# Designing an antibody against a heavy metal transport/detoxification protein

The target is a heavy metal transport/detoxification protein from Propionibacteriaceae: MKSKYVVTGMTCGHCVNHVTEEVSALPGVRKVKVKLDDGSMAITSAEPIDFDAIKAAVTEAGEDYQVQPA

The starting antibody Fv, numbered sequentially along its heavy (H:) and light (L:) chains, is: VH: QVQLQESGPGLVKPSETLSLTCTVSGGSMTSEHLHWGWIRQPPGKGLEWIGSIDPDGSTNYNPSLKSRVTISVDTSKNQFSLKMNSMTAADTAVYYCARLVVMPDYNSPGRILGYFSYWGQGTLVTVSS VL: QSALTQPPSVSGAPGQRVAISCTGSSAEIGADYYVHWYQQLPRTAPKLLIYGSSYRRSGVPDRFSGSQSGTSASLVITGLQPEDEADYFCQSYPSSSGISVFGTGTKVTVL

Backbone model:
């Protein structure tokens, strides 16, 4: 299944690399695609992912980042 | 947080097979961006990559070890393993499992990053009669 | 079997600058030209410092920096601190073959 989010606060390309790595480690995640231009994040997973877990992973990549469902 | 831990025997007799398991906790092994590797370090020496496996079971091996190494993965158990046949004294080393991140660099999308983001604590394997 | 070439050791007094080189053939470095760097404190596992040749990992002090030109890469430590005394390894990932190549390792000694 695919779920969509918006990540705000990313200012650099290596920030995208870090968010991708952290979110990829969440249970059931198969693929993550993040774009810097609009902050879009698409997650492919076997099951729905707890939004609190997504928030924690994004915060781990950068304490100034925020995420909302799209 | 993600943790990796090696388990297996610390003593192996010459000519026997080493069998190690790495258990991954605090994260999953299902993402296509996360591969799983084994690296060893003889006492007082440098790091030697043994091989890696992706979640689908595709493997790459160090060409110098390939004939006697098998790596396997079980994503449902959050584990991956190393078997190394025909052990000798030269194979005495600390064996590490590690998470290999493989993804395009956002800054240069035609270029692939491949780095070991988290490592287990290592387990000493001694080959002795 | 291949390894990237690093100096066996470098040393400096506290506050000084040290540089560690990492070189290899085109096949060892790979067409992506990325080198990654690890710190290994005594009796511990390696820890990632820098990936993508120059991107510092979260929590790594600014005094660590990396750069690359062709098949040659460098890790620089400025303002050398006693806690920087460790072994340092570079690593490449030739993506066409899917192998990982580690450097020979450099011991940094703080005088």
């Amino acid at each position: 299944m695919k779920s969509k989010y918006v990540v705000t606060g990313m200012t650099c390309g290596h920030c995208v690399n870090h968010v991708t790595e952290e979110v990829s480690a969440l249970p059931g995640v198969r693929k993550v695609k993040v774009k810097l231009d609009d902050g879009s994040m698409a997650i492919t997973s076997a099951e729905p992912i707890d939004f609190d877990a997504i928030k924690a992973a994004v915060t781990e990549a950068g304490e100034d980042y925020q995420v909302q469902p799209a | 947080q993600v943790q990796l831990q090696e388990s297996g025997p610390g003593l192996v007799k010459p000519s026997e097979t080493l069998s190690l398991t790495c258990t991954v906790s605090g994260g999953s092994m299902t993402s296509e961006h996360l591969h799983w590797g084994w690296i060893r370090q003889p006492p007082g020496k440098g790091l030697e990559w043994i091989g890696s496996i992706d979640p689908d079971g595709s493997t790459n091996y160090n060409p110098s070890l390939k004939s006697r190494v098998t790596i396997s993965v079980d994503t449902s158990k959050n584990q991956f393993s190393l078997k190394m046949n025909s052990m000798t004294a030269a194979d005495t080393a600390v064996y590490y499992c590690a998470r290999l991140v493989v993804m395009p660099d956002y800054n240069s999308p035609g270029r692939i990053l491949g780095y070991f983001s988290y490592w287990g604590q290592g387990t000493l394997v001694t080959v002795s009669s | 079997q291949s390894a990237l070439t690093q100096p066996p050791s470098v040393s400096g007094a506290p506050g000084q600058r040290v540089a560690i080189s990492c070189t290899g053939s085109s096949a060892e470095i790979g067409a992506d030209y990325y080198v990654h760097w690890y710190q290994q404190l005594p009796r511990t596992a390696p820890k990632l410092l820098i990936y993508g040749s120059s991107y510092r990992r979260s929590g790594v002090p600014d005094r660590f920096s990396g750069s690359q030109s062709g098949t040659s890469a460098s890790l620089v430590i400025t303002g050398l601190q006693p806690e920087d005394e460790a072994d340092y390894f570079c690593q490449s990932y030739p993506s066409s073959s899917g192998i990982s190549v580690f450097g020979t390792g450099t011991k940094v000694t703080v005088l």

Every structure here, and every verdict on binding, comes from computation rather than measurement.

## CDR-H1 and the target's backbone

Problem: What does H:T30->W + H:S31->Q do to binding?

Solution: It is predicted to impair it. H:T30 hydrogen-bonds to the backbone of target V29, which tryptophan only grazes. H:Q31 still reaches target S24 and V29, but H:S28 and H:E32 lose their bonds to the target's backbone. Despite new contacts elsewhere, the loop seems to fit less well, so the start remains the working design.

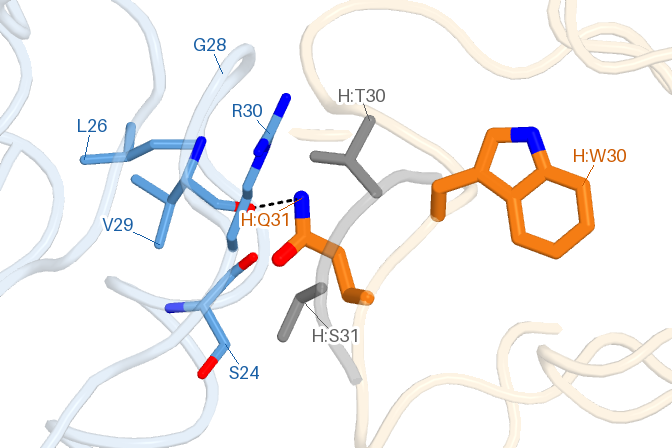
H:T30->W + H:S31->Q near target S24, V29 and R30, with old side chains gray, new ones orange and the target blue. Only one of the repeated predictions is pictured each time, with dashes for its possible hydrogen bonds; the text goes by what most predictions agree on, which may be fewer bonds.

Problem: What happens when the binder carries H:S28->D?

Solution: Predicted binding stays level. Serine bonds to the backbone of target A25 and L26, whereas aspartate rests against P27 and bonds to the backbone of G28. The trade looks even and is not adopted.

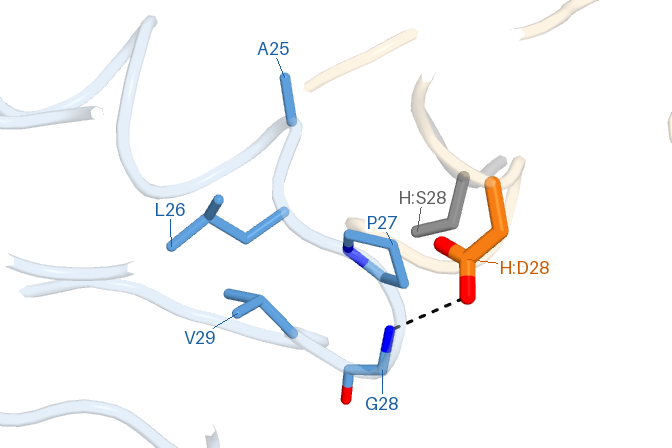
H:S28->D beside target residues A25 to V29.

Problem: Should I worry that H:T30->W alone might wreck binding?

Solution: No, it seems to leave predicted binding alone. The bond to target V29 gives way to one from the tryptophan's backbone to target R30. Since the ring is tolerated, suspicion for the earlier loss falls on H:Q31 or the combination. H:T30 stays.

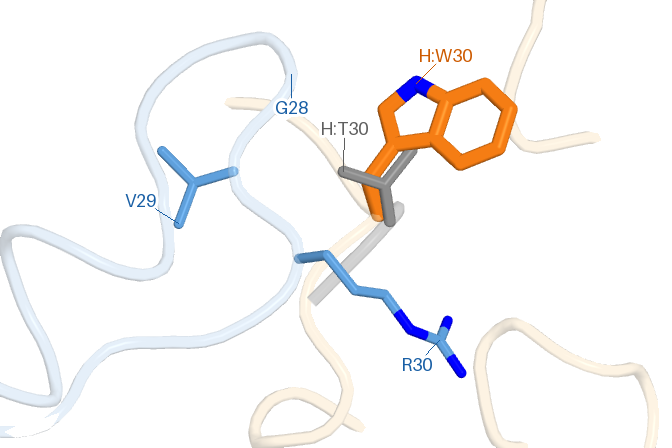
H:T30->W with target G28, V29 and R30.

## CDR-H3 along the helix

Problem: How does predicted affinity change with H:M103->Q + H:L113->Y?

Solution: It holds steady. Glutamine keeps methionine's contact with target N17 and T20 and adds hydrogen bonds to N17, while tyrosine leans on N17 where leucine only brushes it. But H:D105 and H:Y106 lose their own bonds to N17, which may cancel the gain. Neither replacement is kept.

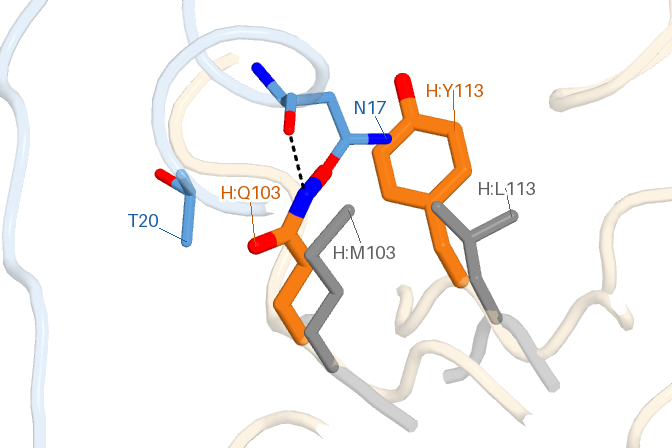
H:M103->Q + H:L113->Y around target N17 and T20.

Problem: What verdict does H:Y106->D earn?

Solution: Neutral; predicted binding is flat. Tyrosine lies against target G13, V16, K35 and L36 and hydrogen-bonds to N17 and the L36 backbone. Aspartate retains only V16. Other contacts shift both ways, without clearly explaining why so large a loss is tolerated. Tyrosine stays.

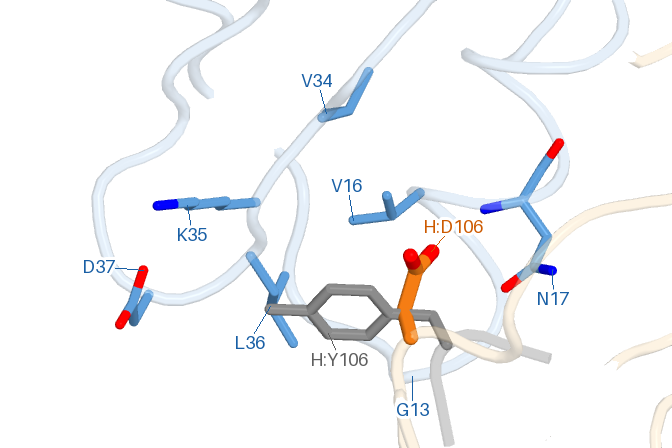
H:Y106->D amid target G13, V16, N17, K35 and L36.

## CDR-H1 at the end of the helix

Problem: Does the binder attach better after H:S28->R + H:S31->R + H:L34->K?

Solution: No, it is predicted to attach far less well, and the variant is dropped. The original residues nestle around target S24 and A25 and bond to the nearby backbone. With the replacements, no reliable complex emerges. Three long, positive side chains may crowd this spot or repel target R30 and K31, but none can be singled out.

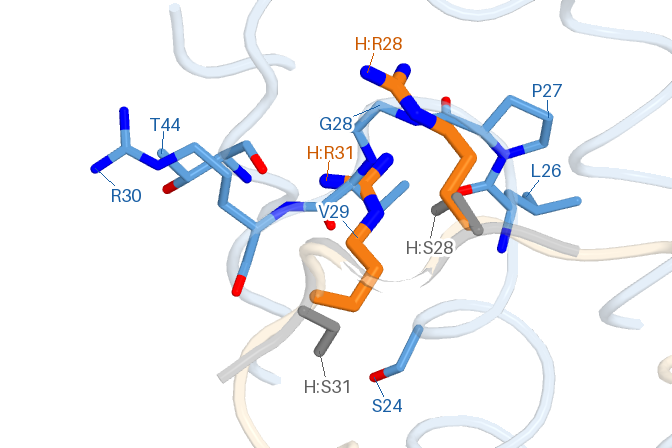
H:S28->R and H:S31->R laid onto the earlier design's pose, near target S24, P27 and R30.

## The tip of CDR-H3

Problem: What does H:Y106->L do to binding?

Solution: It impairs predicted binding, so tyrosine stays. Leucine touches target V16 and V34 and keeps the backbone bond to N17, but gives up G13, K35 and L36. Lost contact alone cannot be the reason, since aspartate loses more without penalty. Perhaps this site prefers a side chain with a polar group.

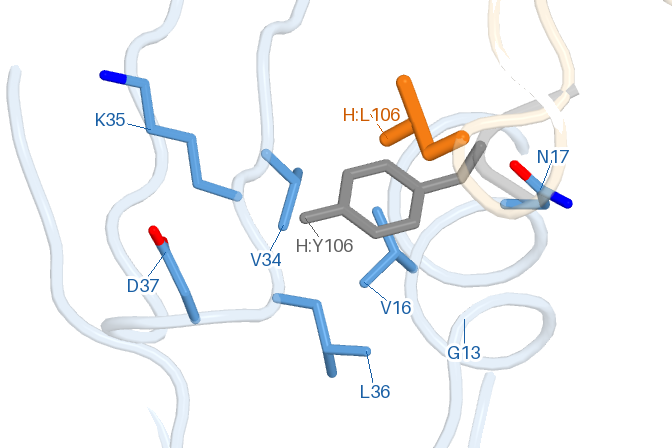
H:Y106->L with target V16, N17, V34, K35 and L36.

Problem: What happens when the binder carries H:N107->D?

Solution: Binding probably improves in the model, and this becomes the working design. Asparagine rests on target G13, while aspartate only skims G13 and H14, so contacts do not explain the gain. One possibility is electrostatic: these target residues begin a helix, where a partial positive charge tends to favor acidic neighbors.

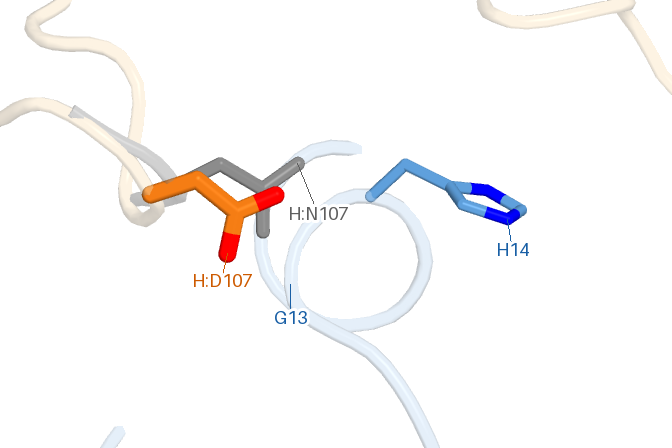
H:N107->D next to target G13 and H14.

## The helix face and its surroundings

Problem: Is H:H33->F + L:Y55->H cause for worry?

Solution: No, the pair is predicted to enhance binding, and both are carried forward. In CDR-H1, histidine's contact with target S24 becomes phenylalanine's with T20, whose methyl group suits a nonpolar ring. In CDR-L2, the new histidine keeps tyrosine's contact with target H14 and adds a hydrogen bond. Either or both could be responsible.

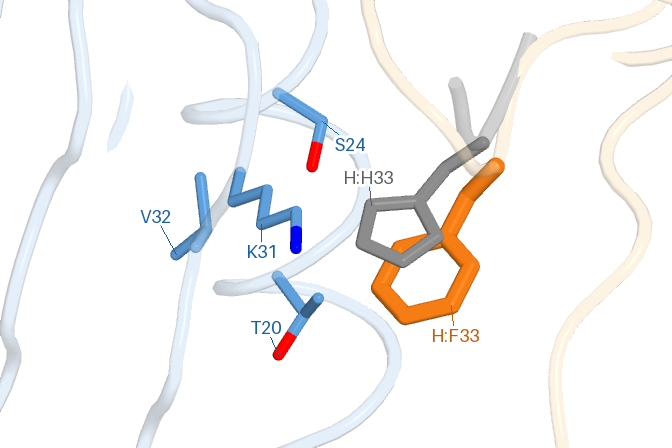
H:H33->F with target T20, S24 and V32.

Problem: How does predicted affinity respond to L:Y51->L?

Solution: It holds steady. This framework tyrosine bonds to the backbone of target H14, whereas leucine makes no lasting contact. The bond appears dispensable, though with nothing gained the tyrosine remains.

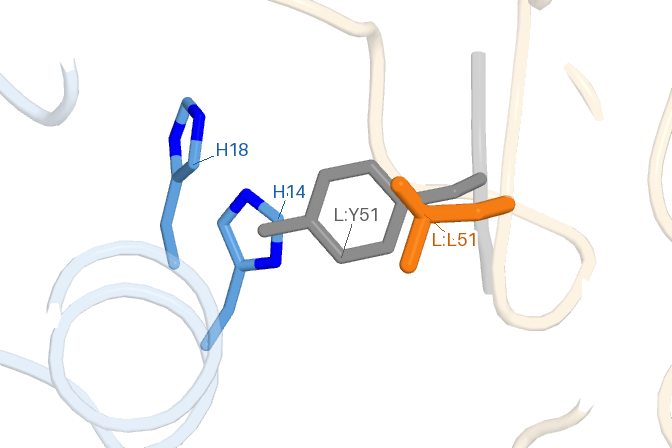
L:Y51->L near target H14 and H18.

Problem: What is the verdict on H:S108->N?

Solution: Neutral; computed binding is flat. Neither residue engages the target consistently from this CDR-H3 position, so exchanging small polar groups plausibly matters little. Serine stays.

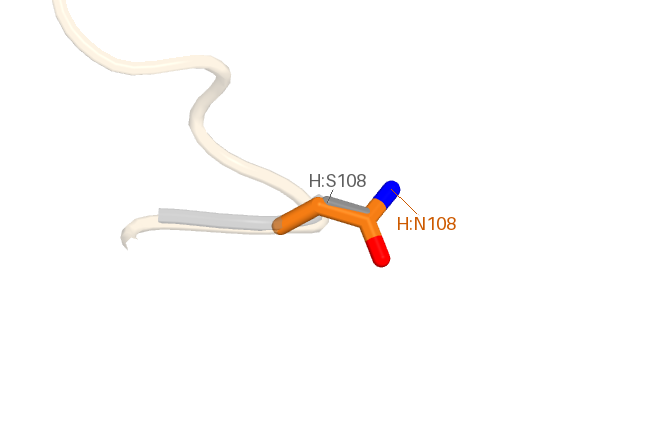
H:S108->N, with no target residue close enough to draw.

## CDR-H1 around target T20 and S24

Problem: Does the binder attach better with H:F33->L?

Solution: No, it is predicted to attach less well. Leucine meets target S24 instead of T20, and in CDR-H3 H:M103 loses target E21 while H:D105 takes over a bond to target N17 from H:P104. Being hydrophobic is apparently not enough, and the ring's reach toward T20 may matter. Phenylalanine stays.

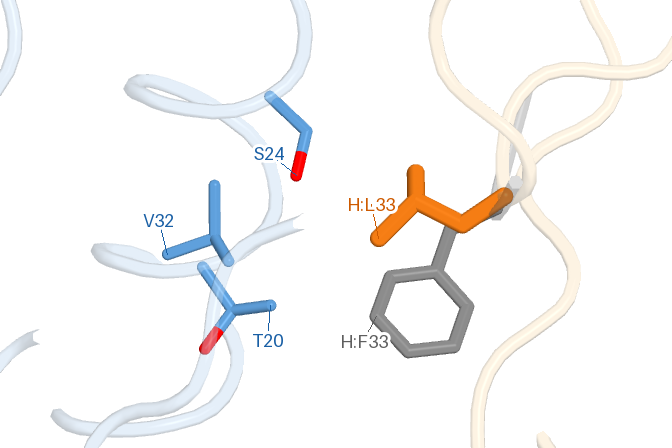
H:F33->L among target T20, S24 and V32.

Problem: What does H:S31->R do on its own?

Solution: It severely impairs predicted binding and is discarded. Arginine still touches target S24, but bonds to the backbone of R30 instead of S24. H:T30 loses target V29, and H:E32 loses target R30 and K31. Together with the glutamine variant, this suggests that long side chains fit poorly here, and positive charge near R30 and K31 may add to the cost.

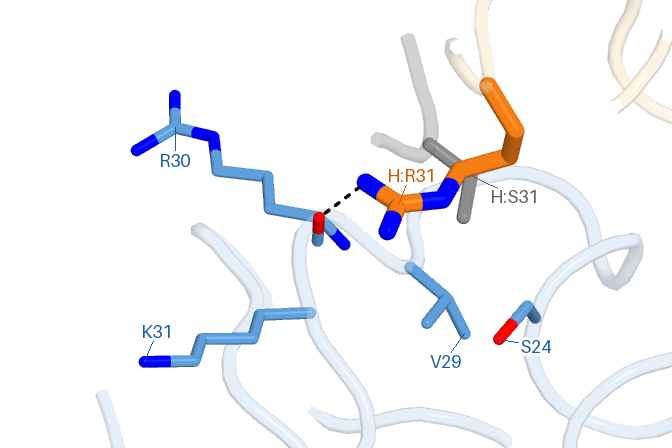
H:S31->R against target S24, V29, R30 and K31.

Problem: What happens with H:S31->G?

Solution: Predicted binding probably stays level, and serine is retained. Glycine hardly reaches target S24, and H:T30 and H:E32 lose the same contacts as with arginine, while H:R99 gains a salt bridge to target E22. Those shared losses therefore cannot alone explain arginine's penalty. Small size seems more important than serine's hydrogen bond.

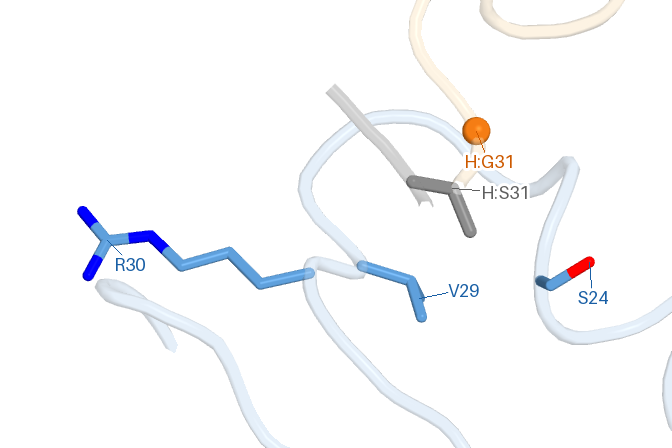
H:S31->G beside target S24, V29 and R30.

## In and around the loops

Problem: Might H:V102->N wreck binding?

Solution: No, it is expected to enhance it, and it joins the working design. Neither side chain holds onto the target. Elsewhere, H:D105 replaces H:P104 in bonding to target N17, and H:S28 regains the backbone of target L26. An indirect effect on loop shape is plausible, though the same N17 exchange accompanies the loss with H:F33->L, so the cause is unclear.

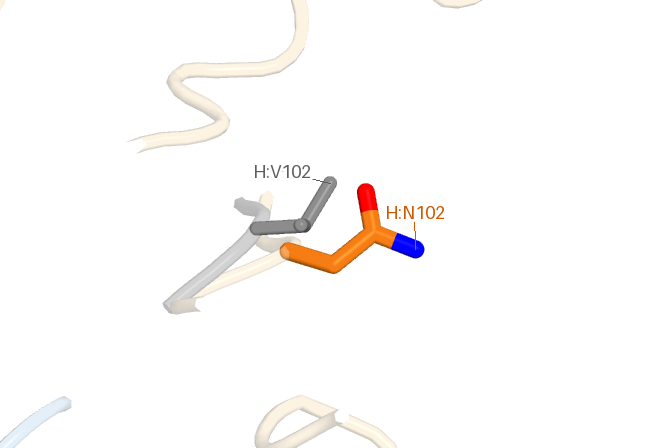
H:V102->N, with no target residue within drawing range.

Problem: How does predicted affinity change with H:S28->D + H:G114->A + L:S53->G?

Solution: It rises, and all three are kept. Aspartate again trades the backbone of target A25 and L26 for that of G28, staying against P27. The other two positions have no persistent target contact before or after, although L:H55 recovers its bond to target H14. H:S28->D alone is neutral in an earlier background, so the gain cannot be assigned to one replacement.

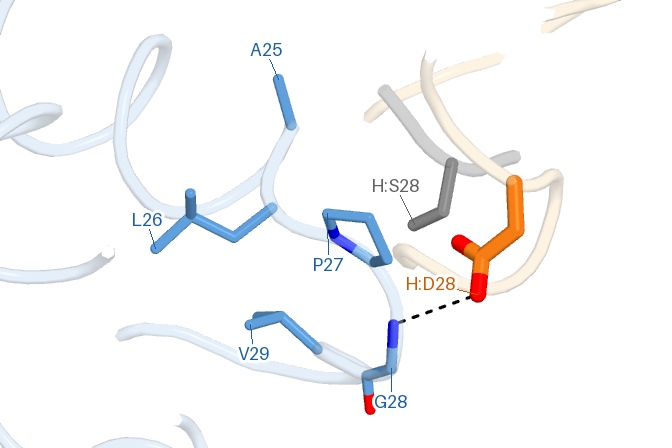
H:S28->D alongside target A25, L26, P27 and G28.

## What this target wants

The best design overall combines H:S28->D + H:H33->F + H:V102->N + H:N107->D + H:G114->A + L:S53->G + L:Y55->H. It is predicted to bind far better than the start, with a confidently modelled interface.

Its sequence is: VH: QVQLQESGPGLVKPSETLSLTCTVSGGDMTSEFLHWGWIRQPPGKGLEWIGSIDPDGSTNYNPSLKSRVTISVDTSKNQFSLKMNSMTAADTAVYYCARLVNMPDYDSPGRILAYFSYWGQGTLVTVSS VL: QSALTQPPSVSGAPGQRVAISCTGSSAEIGADYYVHWYQQLPRTAPKLLIYGGSHRRSGVPDRFSGSQSGTSASLVITGLQPEDEADYFCQSYPSSSGISVFGTGTKVTVL

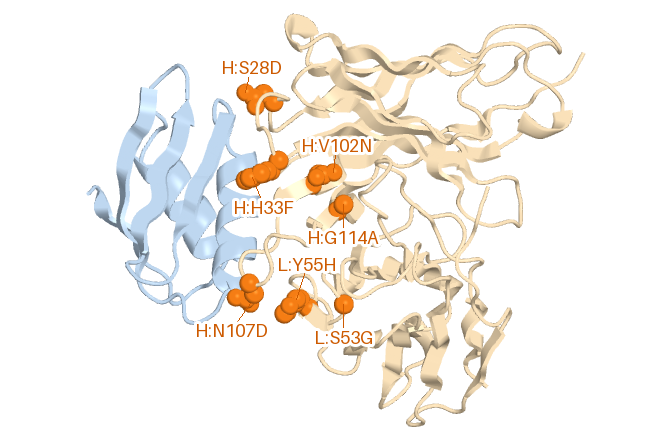
The whole final complex, with the target pale blue, the binder pale orange and side chains that differ from the start as orange spheres.

The predictions favor a CDR-H1 that lies close along the target from S24 to K31, held largely by bonds to the backbone. Keep H:S31 small, give H:F33 an aromatic ring against target T20, and note that H:D28 and H:T30 allow some variety.

On the helix, target E21 forms salt bridges with H:R99 and L:R57 and a hydrogen bond with H:Y115, though none of these is tested by replacement. Target N17 is covered by H:M103, H:D105, H:Y106 and H:L113, and offering it more hydrogen bonds brings no net predicted gain. Near target G13 and H14, the models favor acidic H:D107 and, at least alongside H:F33, the hydrogen-bonding H:-free ring of L:H55. Polar H:N102 helps without direct contact.

The predictions argue against long or positive side chains in place of H:S31, a cluster of basic residues in CDR-H1, and leucine in place of H:F33 or H:Y106.